# Substitutions in a nanobody against an HPr domain-containing protein

The binder, a nanobody, covered a largely helical surface of an HPr domain-containing protein from a Planctomycetaceae bacterium, where exposed hydrophobic side chains lay among polar residues and loops. All structures and effects on binding were computed, not measured.

Target sequence: MEPLPSTMFVKQETVCRRIVVVNMENGLHLVPCSRIAQTASKFECAIQITKDDNTVDAKNIFDLMTLNAVNGASLTIQAKGDGAEQLVAALVNLFDTNFAEE

Starting binder sequence: QVQLQESGGGLVQAGGSLRLSCAASGSTSGIQIMGWYRQAPGKEREFVAGILRDGTTYYADSVKGRFTISRDNDTVYLQMNSLKPEDTAVYYCAAIVAIDASSPRHRIYWGQGTQVTVSS

This is the structural model for those sequences.
Amino acid sequence: MEPLPSTMFVKQETVCRRIVVVNMENGLHLVPCSRIAQTASKFECAIQITKDDNTVDAKNIFDLMTLNAVNGASLTIQAKGDGAEQLVAALVNLFDTNFAEE
Amino acid sequence: QVQLQESGGGLVQAGGSLRLSCAASGSTSGIQIMGWYRQAPGKEREFVAGILRDGTTYYADSVKGRFTISRDNDTVYLQMNSLKPEDTAVYYCAAIVAIDASSPRHRIYWGQGTQVTVSS
């Protein structure tokens, strides 16, 4: 049995993943994409959204727009790092409320 | 049917400034976002900055505080200050254009690129 280095630390990365569905007649157009990018930009963690085989950085407003996610589309939200759970929860809430204005 | 023309690239010493311009022409009424990407040799194209029609701006973390994007109708500007050798790249103007007002379908248009070279 080999001894472990006394100063080595192994840190497990936090990964949070959820599936959401677009429930808006006009799909993921400019307003929803803008709110996604603004929300994601408040966090330091990495955040991606996947539609089918297309994965984009959720902080990149251009790439979000090119997803072309229509009404009924299923998206996977995945974040890694500190704050990942909070960011995913915030984004899920946007989808759950259909990006409604408060 | 949107054409993007960049200008303002060039050679500049570290610490210097450049101002890039991108003029959109053609069927520009559907443009929702304009902005800039860049690509250094051997690297992936990366987002730099974007601006919405309402003036809202977005920046990559690597350029925040040094670059400022602005817009005058269908012309977008990128003011680049405190330039570093790491900013050396071909800068591409990009535009997101709505294909259909009632759907999320969008098309991205690219300019031909303008070279920015920052020497030490």

The site included target Leu30, Ile61, Phe62 and Met65, bordered by Ser34, Ala37 and Gln38. The binder met it with its framework and all three complementarity-determining regions (CDRs). Residues were numbered sequentially along each chain, without an antibody scheme. Each step modified the baseline, meaning the best design up to that point.

## Step 1: isoleucine 33 to leucine

Modelling suggested that isoleucine 33 to leucine might leave the binder about as potent as the baseline. In CDR1, Ile33 had rested against target Leu30, Ile61, Phe62 and Met65. Leucine, which branches farther from the backbone, reached only Ile61 and Phe62, apparently at little cost. Ile33 stayed.

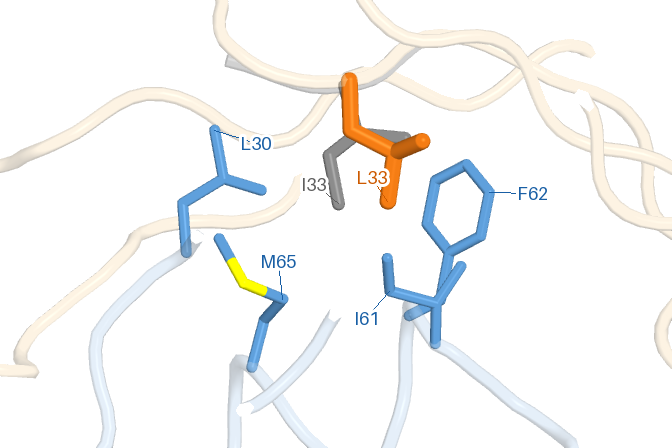
Isoleucine 33 (gray) to leucine (orange), with target Leu30, Ile61, Phe62 and Met65 (blue). Dashes in these pictures mark polar contacts in a single prediction; the text counts only contacts that most of the models share.

## Step 2: isoleucine 33 to valine

The isoleucine 33 to valine variant was predicted to bind better and became the baseline. Valine gave up target Leu30 but retained Ile61, Phe62 and Met65. Binder Gln32 now touched target Met65, while binder Tyr58 and Lys64 gained hydrogen bonds to the target backbone at Ser34 and Ser41, respectively. The smaller side chain may have let the surfaces settle together.

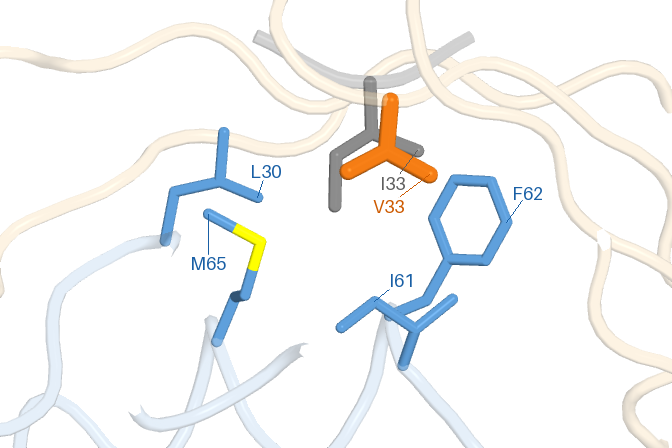
Isoleucine 33 to valine, with target Leu30, Ile61, Phe62 and Met65.

## Step 3: isoleucine 96 to valine

Checked in silico, isoleucine 96 to valine looked like an upgrade and was carried forward. This CDR3 position lay against target Phe62 and Met65 both before and after, and binder Tyr58 lost its packing against target Ser34. The contacts did not explain the gain.

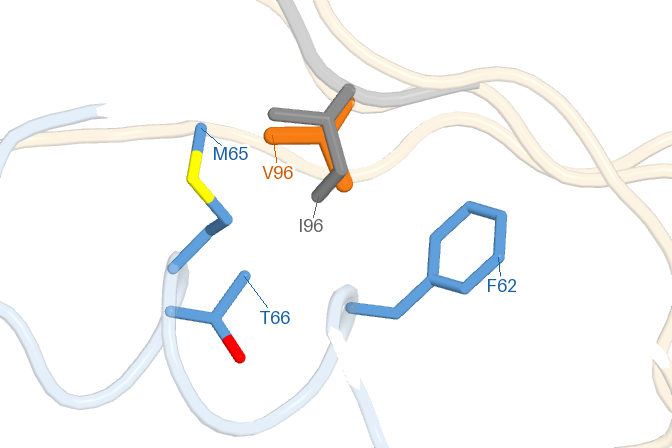
Isoleucine 96 to valine, with target Phe62, Met65 and Thr66.

## Step 4: glycine 35 to valine

Within the binder, glycine 35 to valine greatly decreased predicted affinity and was rejected. Gly35 in CDR1 had only grazed target Phe62. Valine pressed against that ring and the binder shifted, forming new contacts elsewhere but separating its Val33 from target Ile61 and Met65, and its Gln32 from Met65. Glycine probably left room that the ring needed.

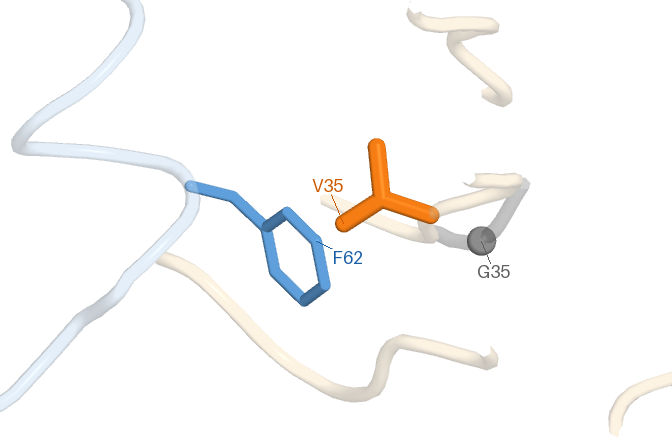
Glycine 35 to valine beside target Phe62, with the old binder laid onto the new pose.

## Step 5: histidine 106 to isoleucine

Modelling indicated that histidine 106 to isoleucine might render the binder less potent, so His106 stayed. This CDR3 residue had packed against target Met65, hydrogen-bonded to its backbone and formed a backbone hydrogen bond with target Asn68. Isoleucine kept only the packing, and binder Gln32, Val33 and Ile108 also lost contacts. Histidine's polar ring likely helped anchor the loop in a way that a hydrocarbon could not.

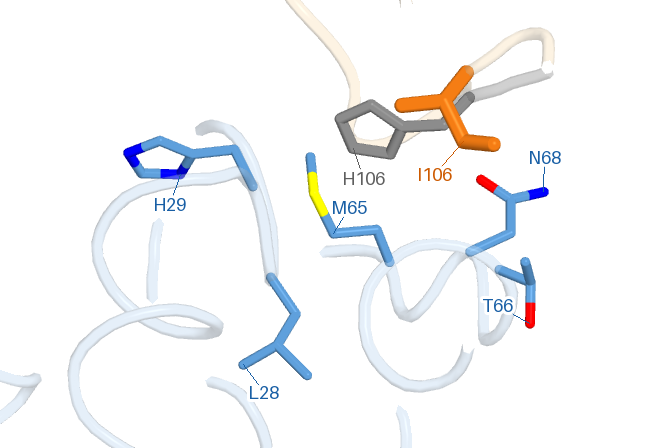
Histidine 106 to isoleucine, with target Leu28, His29, Met65, Thr66 and Asn68.

## Step 6: leucine 52 to tryptophan

The leucine 52 to tryptophan variant was dropped, with far worse predicted binding. Leu52 in CDR2 had made a hydrophobic contact with target Leu30. The variant could not be placed reliably on the target, so crowding by the large indole ring remained a conjecture.

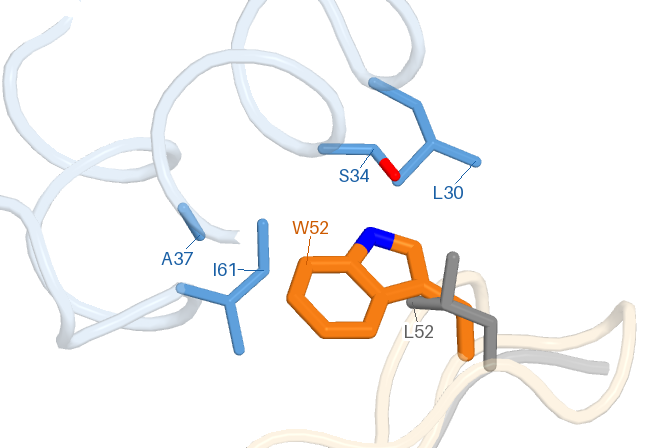
Leucine 52 to tryptophan, laid onto the earlier design's pose, with target Leu30, Ser34, Ala37 and Ile61.

## Step 7: tyrosine 58 to phenylalanine

In silico, tyrosine 58 to phenylalanine appeared to be an improvement, and it joined Val33 and Val96 in the baseline. Tyr58 in CDR2 had hydrogen-bonded to target Ser34 while lying against Ala37, Gln38 and Ile61. Phenylalanine packed against all of these, and binder Phe47 gained contact with target Ile61. The hydroxyl's bond may not have repaid the cost of removing that group from water.

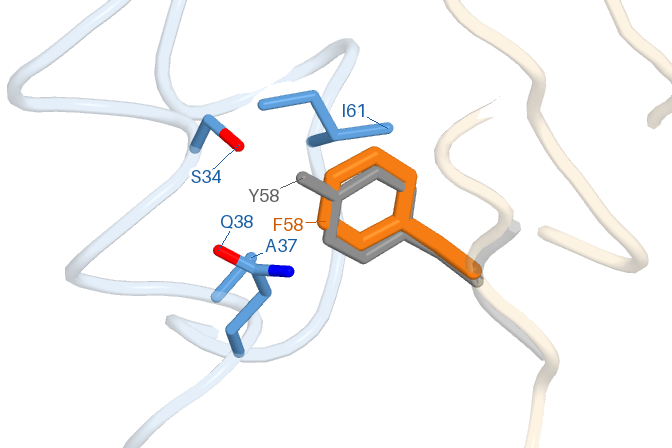
Tyrosine 58 to phenylalanine, with target Ser34, Ala37, Gln38 and Ile61.

## Step 8: valine 33 to leucine

Changing valine 33 to leucine decreased the binder's computed affinity, and Val33 was retained. Both side chains touched target Ile61, Phe62 and Met65, so the contacts offered no explanation. The result agreed with the earlier steps, in which leucine matched isoleucine and the smaller valine surpassed it.

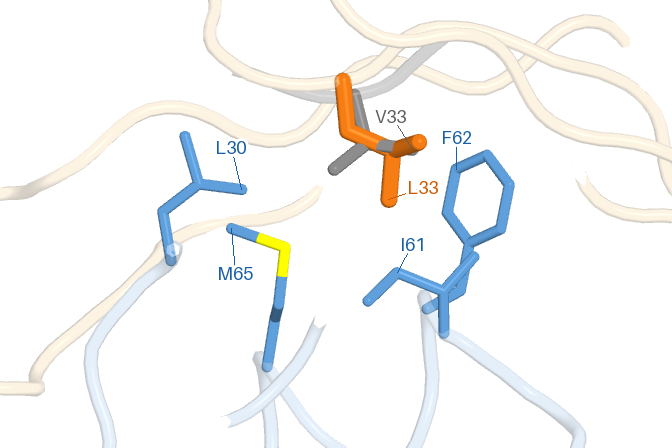
Valine 33 to leucine, with target Leu30, Ile61, Phe62 and Met65.

## Step 9: phenylalanine 58 to isoleucine

Phenylalanine 58 to isoleucine was expected to render the binder less potent and was not adopted. Isoleucine kept target Ala37, Gln38 and Ile61 but lost Ser34, which binder Leu52 now touched. A branched chain probably covered this helix face less well than a flat ring.

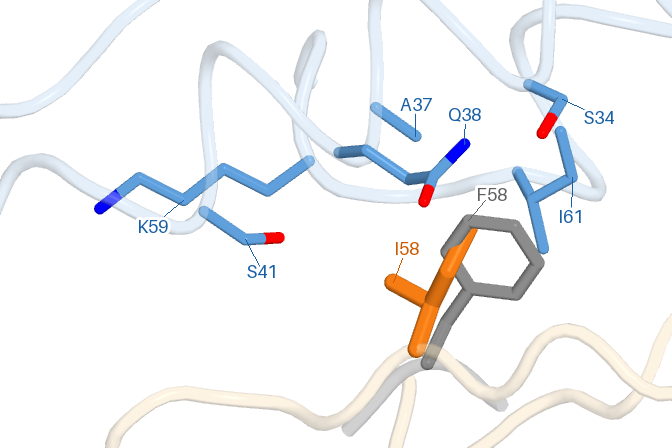
Phenylalanine 58 to isoleucine, with target Ser34, Ala37, Gln38, Ser41, Lys59 and Ile61.

## Step 10: isoleucine 99 to valine

The isoleucine 99 to valine variant brought no clear predicted gain or loss, and the baseline stood. Neither residue at this CDR3 position made lasting contact with the target, which probably explained the indifference.

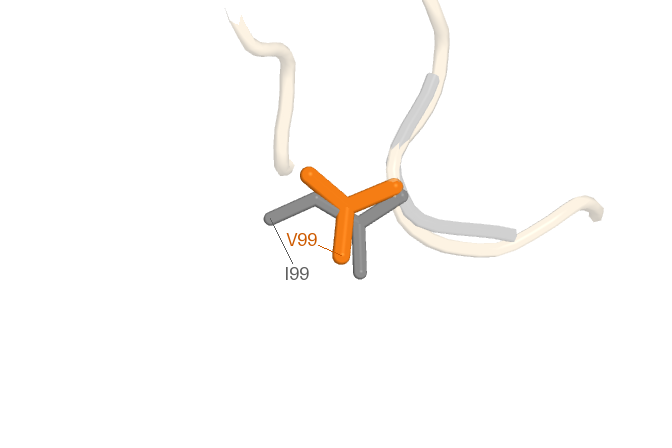
Isoleucine 99 to valine, with no target residue near enough to be drawn.

## Step 11: glutamine 32 to glutamate

Examined computationally, glutamine 32 to glutamate looked neutral and was not carried forward. Both versions of this CDR1 residue lay against target Leu30 and Met65. Their similar shapes presumably preserved the packing, while the new negative charge formed no salt bridge to the target.

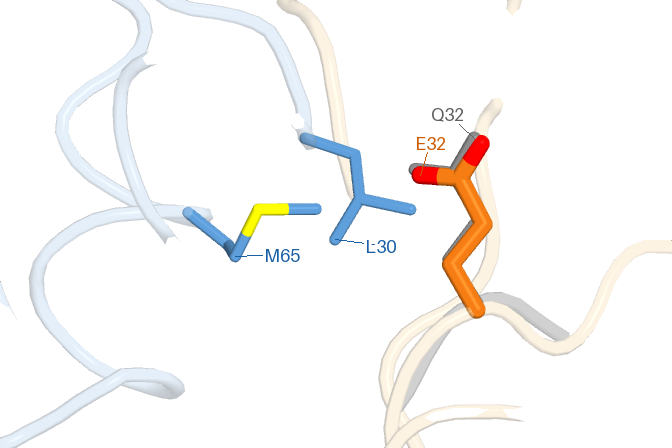
Glutamine 32 to glutamate, with target Leu30 and Met65.

## Step 12: phenylalanine 58 to methionine

Within the binder, phenylalanine 58 to methionine lowered predicted affinity and was discarded. Methionine still reached target Ser34, Ala37, Gln38 and Ile61. Binder Arg53 gained contact with target Leu30, but binder Val33 lost target Met65. The flexible chain may have been costlier to hold in place than a rigid ring.

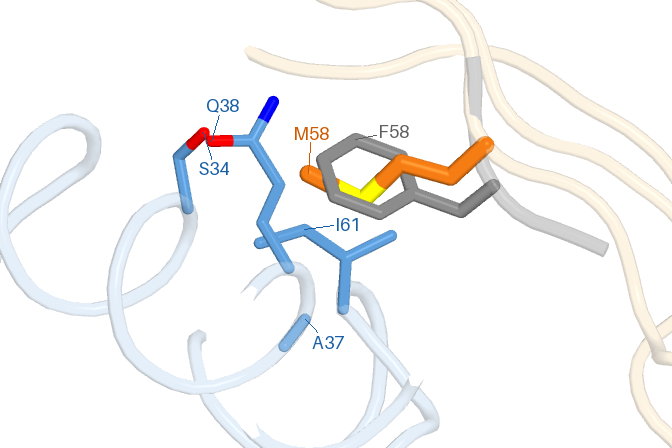
Phenylalanine 58 to methionine, with target Ser34, Ala37, Gln38 and Ile61.

## Step 13: phenylalanine 58 to tryptophan

Modelling suggested that phenylalanine 58 to tryptophan might make the binder far less potent, so Phe58 remained. Tryptophan kept the same target partners. However, binder Gln32 parted from target Leu30, binder Phe47 from target Ile61, and binder Lys64 from the backbone of target Ser41. The larger ring seemed to fit only at the expense of the surrounding interface.

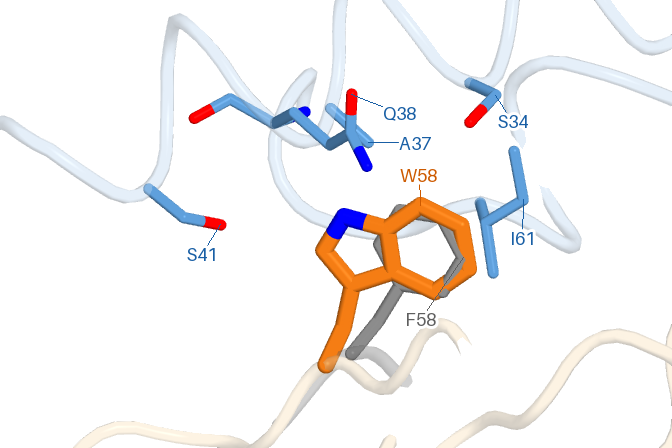
Phenylalanine 58 to tryptophan, with target Ser34, Ala37, Gln38, Ser41 and Ile61.

## Step 14: glycine 35 to isoleucine

The glycine 35 to isoleucine variant was predicted to bind far worse and was dropped. No dependable binding arrangement emerged, leaving its contacts unknown. As with valine, the added side chain probably intruded on the space for target Phe62, which glycine had only brushed.

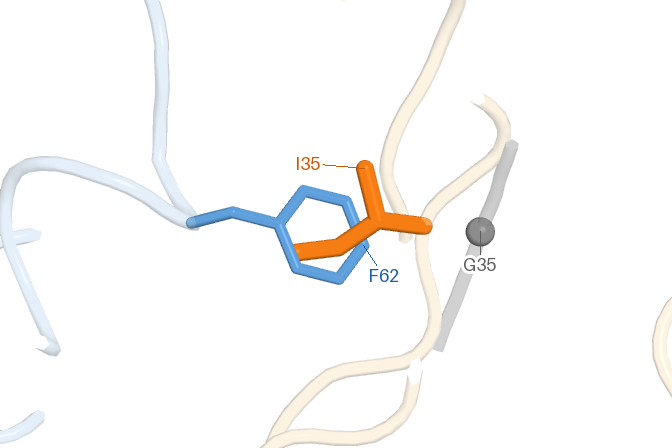
Glycine 35 to isoleucine, laid onto the earlier design's pose, with target Phe62.

## Step 15: alanine 95 to isoleucine

Checked in silico, alanine 95 to isoleucine made little difference, and Ala95 stayed. Either residue at this CDR3 position scarcely reached target Phe62, suggesting that the side chain pointed away from it. Binder Gln32 and Val33 lost contact with target Leu30 and Met65, respectively, without an evident penalty.

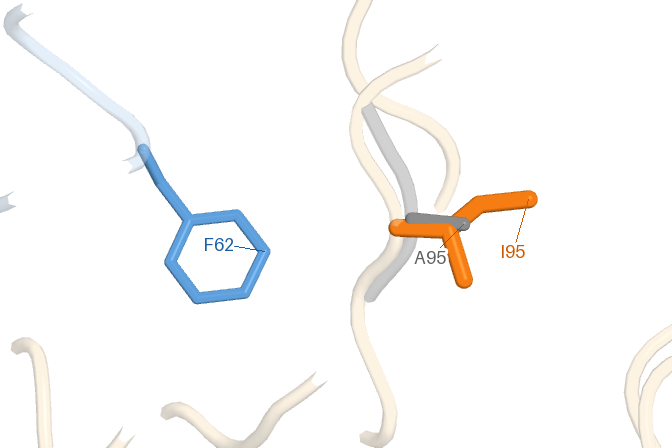
Alanine 95 to isoleucine, with target Phe62.

## Step 16: glycine 50 to valine

Changing glycine 50 to valine sharply decreased the binder's modelled affinity and was rejected. Gly50 in CDR2 had made only marginal contact with target Phe62, whereas valine pressed on both Ile61 and Phe62. Binder Phe47 lost target Ile61, binder Ile108 lost target Phe62, and binder His106 lost its hydrogen bond to target Met65. The extra bulk may have acted as a wedge.

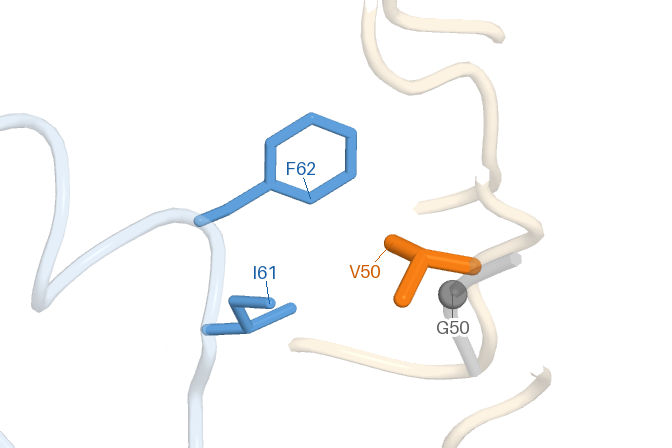
Glycine 50 to valine, with target Ile61 and Phe62.

## Step 17: glycine 50 to alanine

Glycine 50 to alanine was expected to leave the binder about equally potent, and Gly50 was kept. The new methyl group packed against target Phe62, while binder Phe47 lost target Ile61. There appeared to be room for a methyl group, but no net benefit from it.

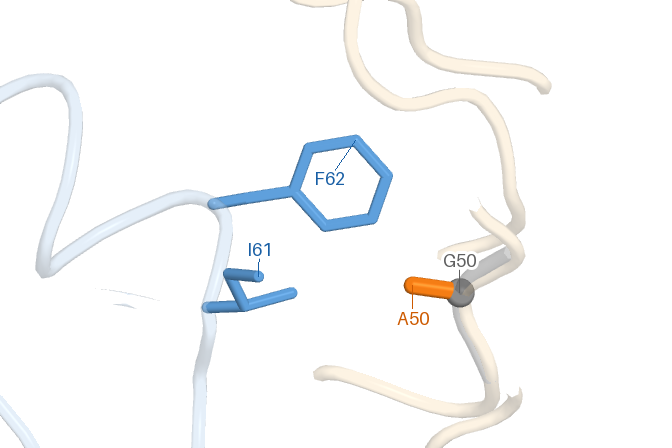
Glycine 50 to alanine, with target Ile61 and Phe62.

## Step 18: glycine 50 to proline

The glycine 50 to proline variant was set aside, with much worse computed binding. Proline contacted target Ile61 and Phe62, and binder Ile108 gained target Thr66, but binder Phe47 and Phe58 lost target Ile61 and Ser34, respectively. Besides adding bulk, proline restricts the backbone and lacks an amide hydrogen, so it may have distorted the local strand.

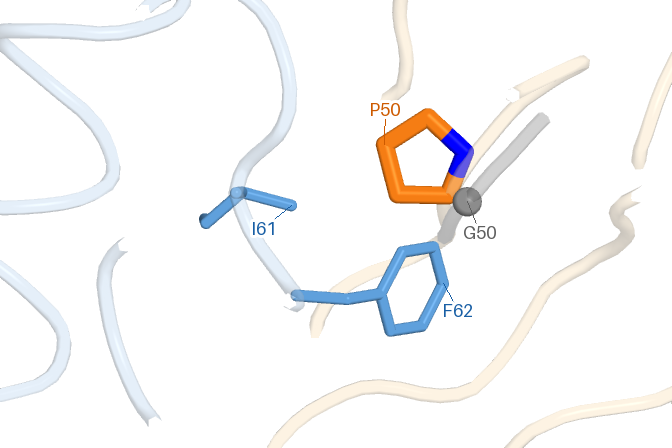
Glycine 50 to proline, with target Ile61 and Phe62.

## The final design and the target's preferences

The best design combined isoleucine 33 to valine, isoleucine 96 to valine and tyrosine 58 to phenylalanine. It was predicted to bind far better than the starting design, through a confidently modelled interface.

Final binder sequence: QVQLQESGGGLVQAGGSLRLSCAASGSTSGIQVMGWYRQAPGKEREFVAGILRDGTTFYADSVKGRFTISRDNDTVYLQMNSLKPEDTAVYYCAAVVAIDASSPRHRIYWGQGTQVTVSS

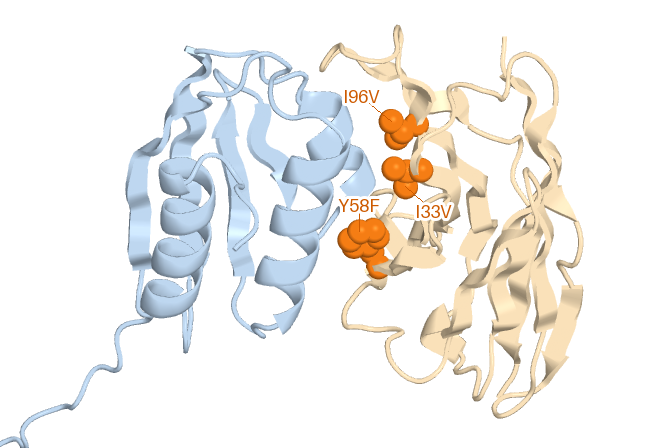
The final complex, with the target pale blue, the binder pale orange and the side chains that differ from the start as orange spheres.

The predictions favored a close hydrophobic fit around target Ile61, Phe62 and Met65, supplied by binder Val33, Tyr37, Phe47, Ala94, Val96 and Ile108, with binder Gln32 and Leu52 covering target Leu30. Polar contacts surrounded this core. Binder Tyr37 hydrogen-bonded to target Asn60 and Asp63, binder Asp61 formed a salt bridge with target Lys59, and binder Lys64 bonded to the backbone of target Ser41, although these framework positions were never varied.

On the binder, the predictions favored compact valines at 33 and 96, a hydrogen-bonding histidine at 106, and phenylalanine at 58 over tyrosine, isoleucine, methionine or tryptophan. They also favored glycine at 35 and glycine or alanine at 50, probably to leave room for target Phe62. The substitutions most to be avoided were branched side chains at either glycine, proline at 50, and tryptophan at 52 or 58.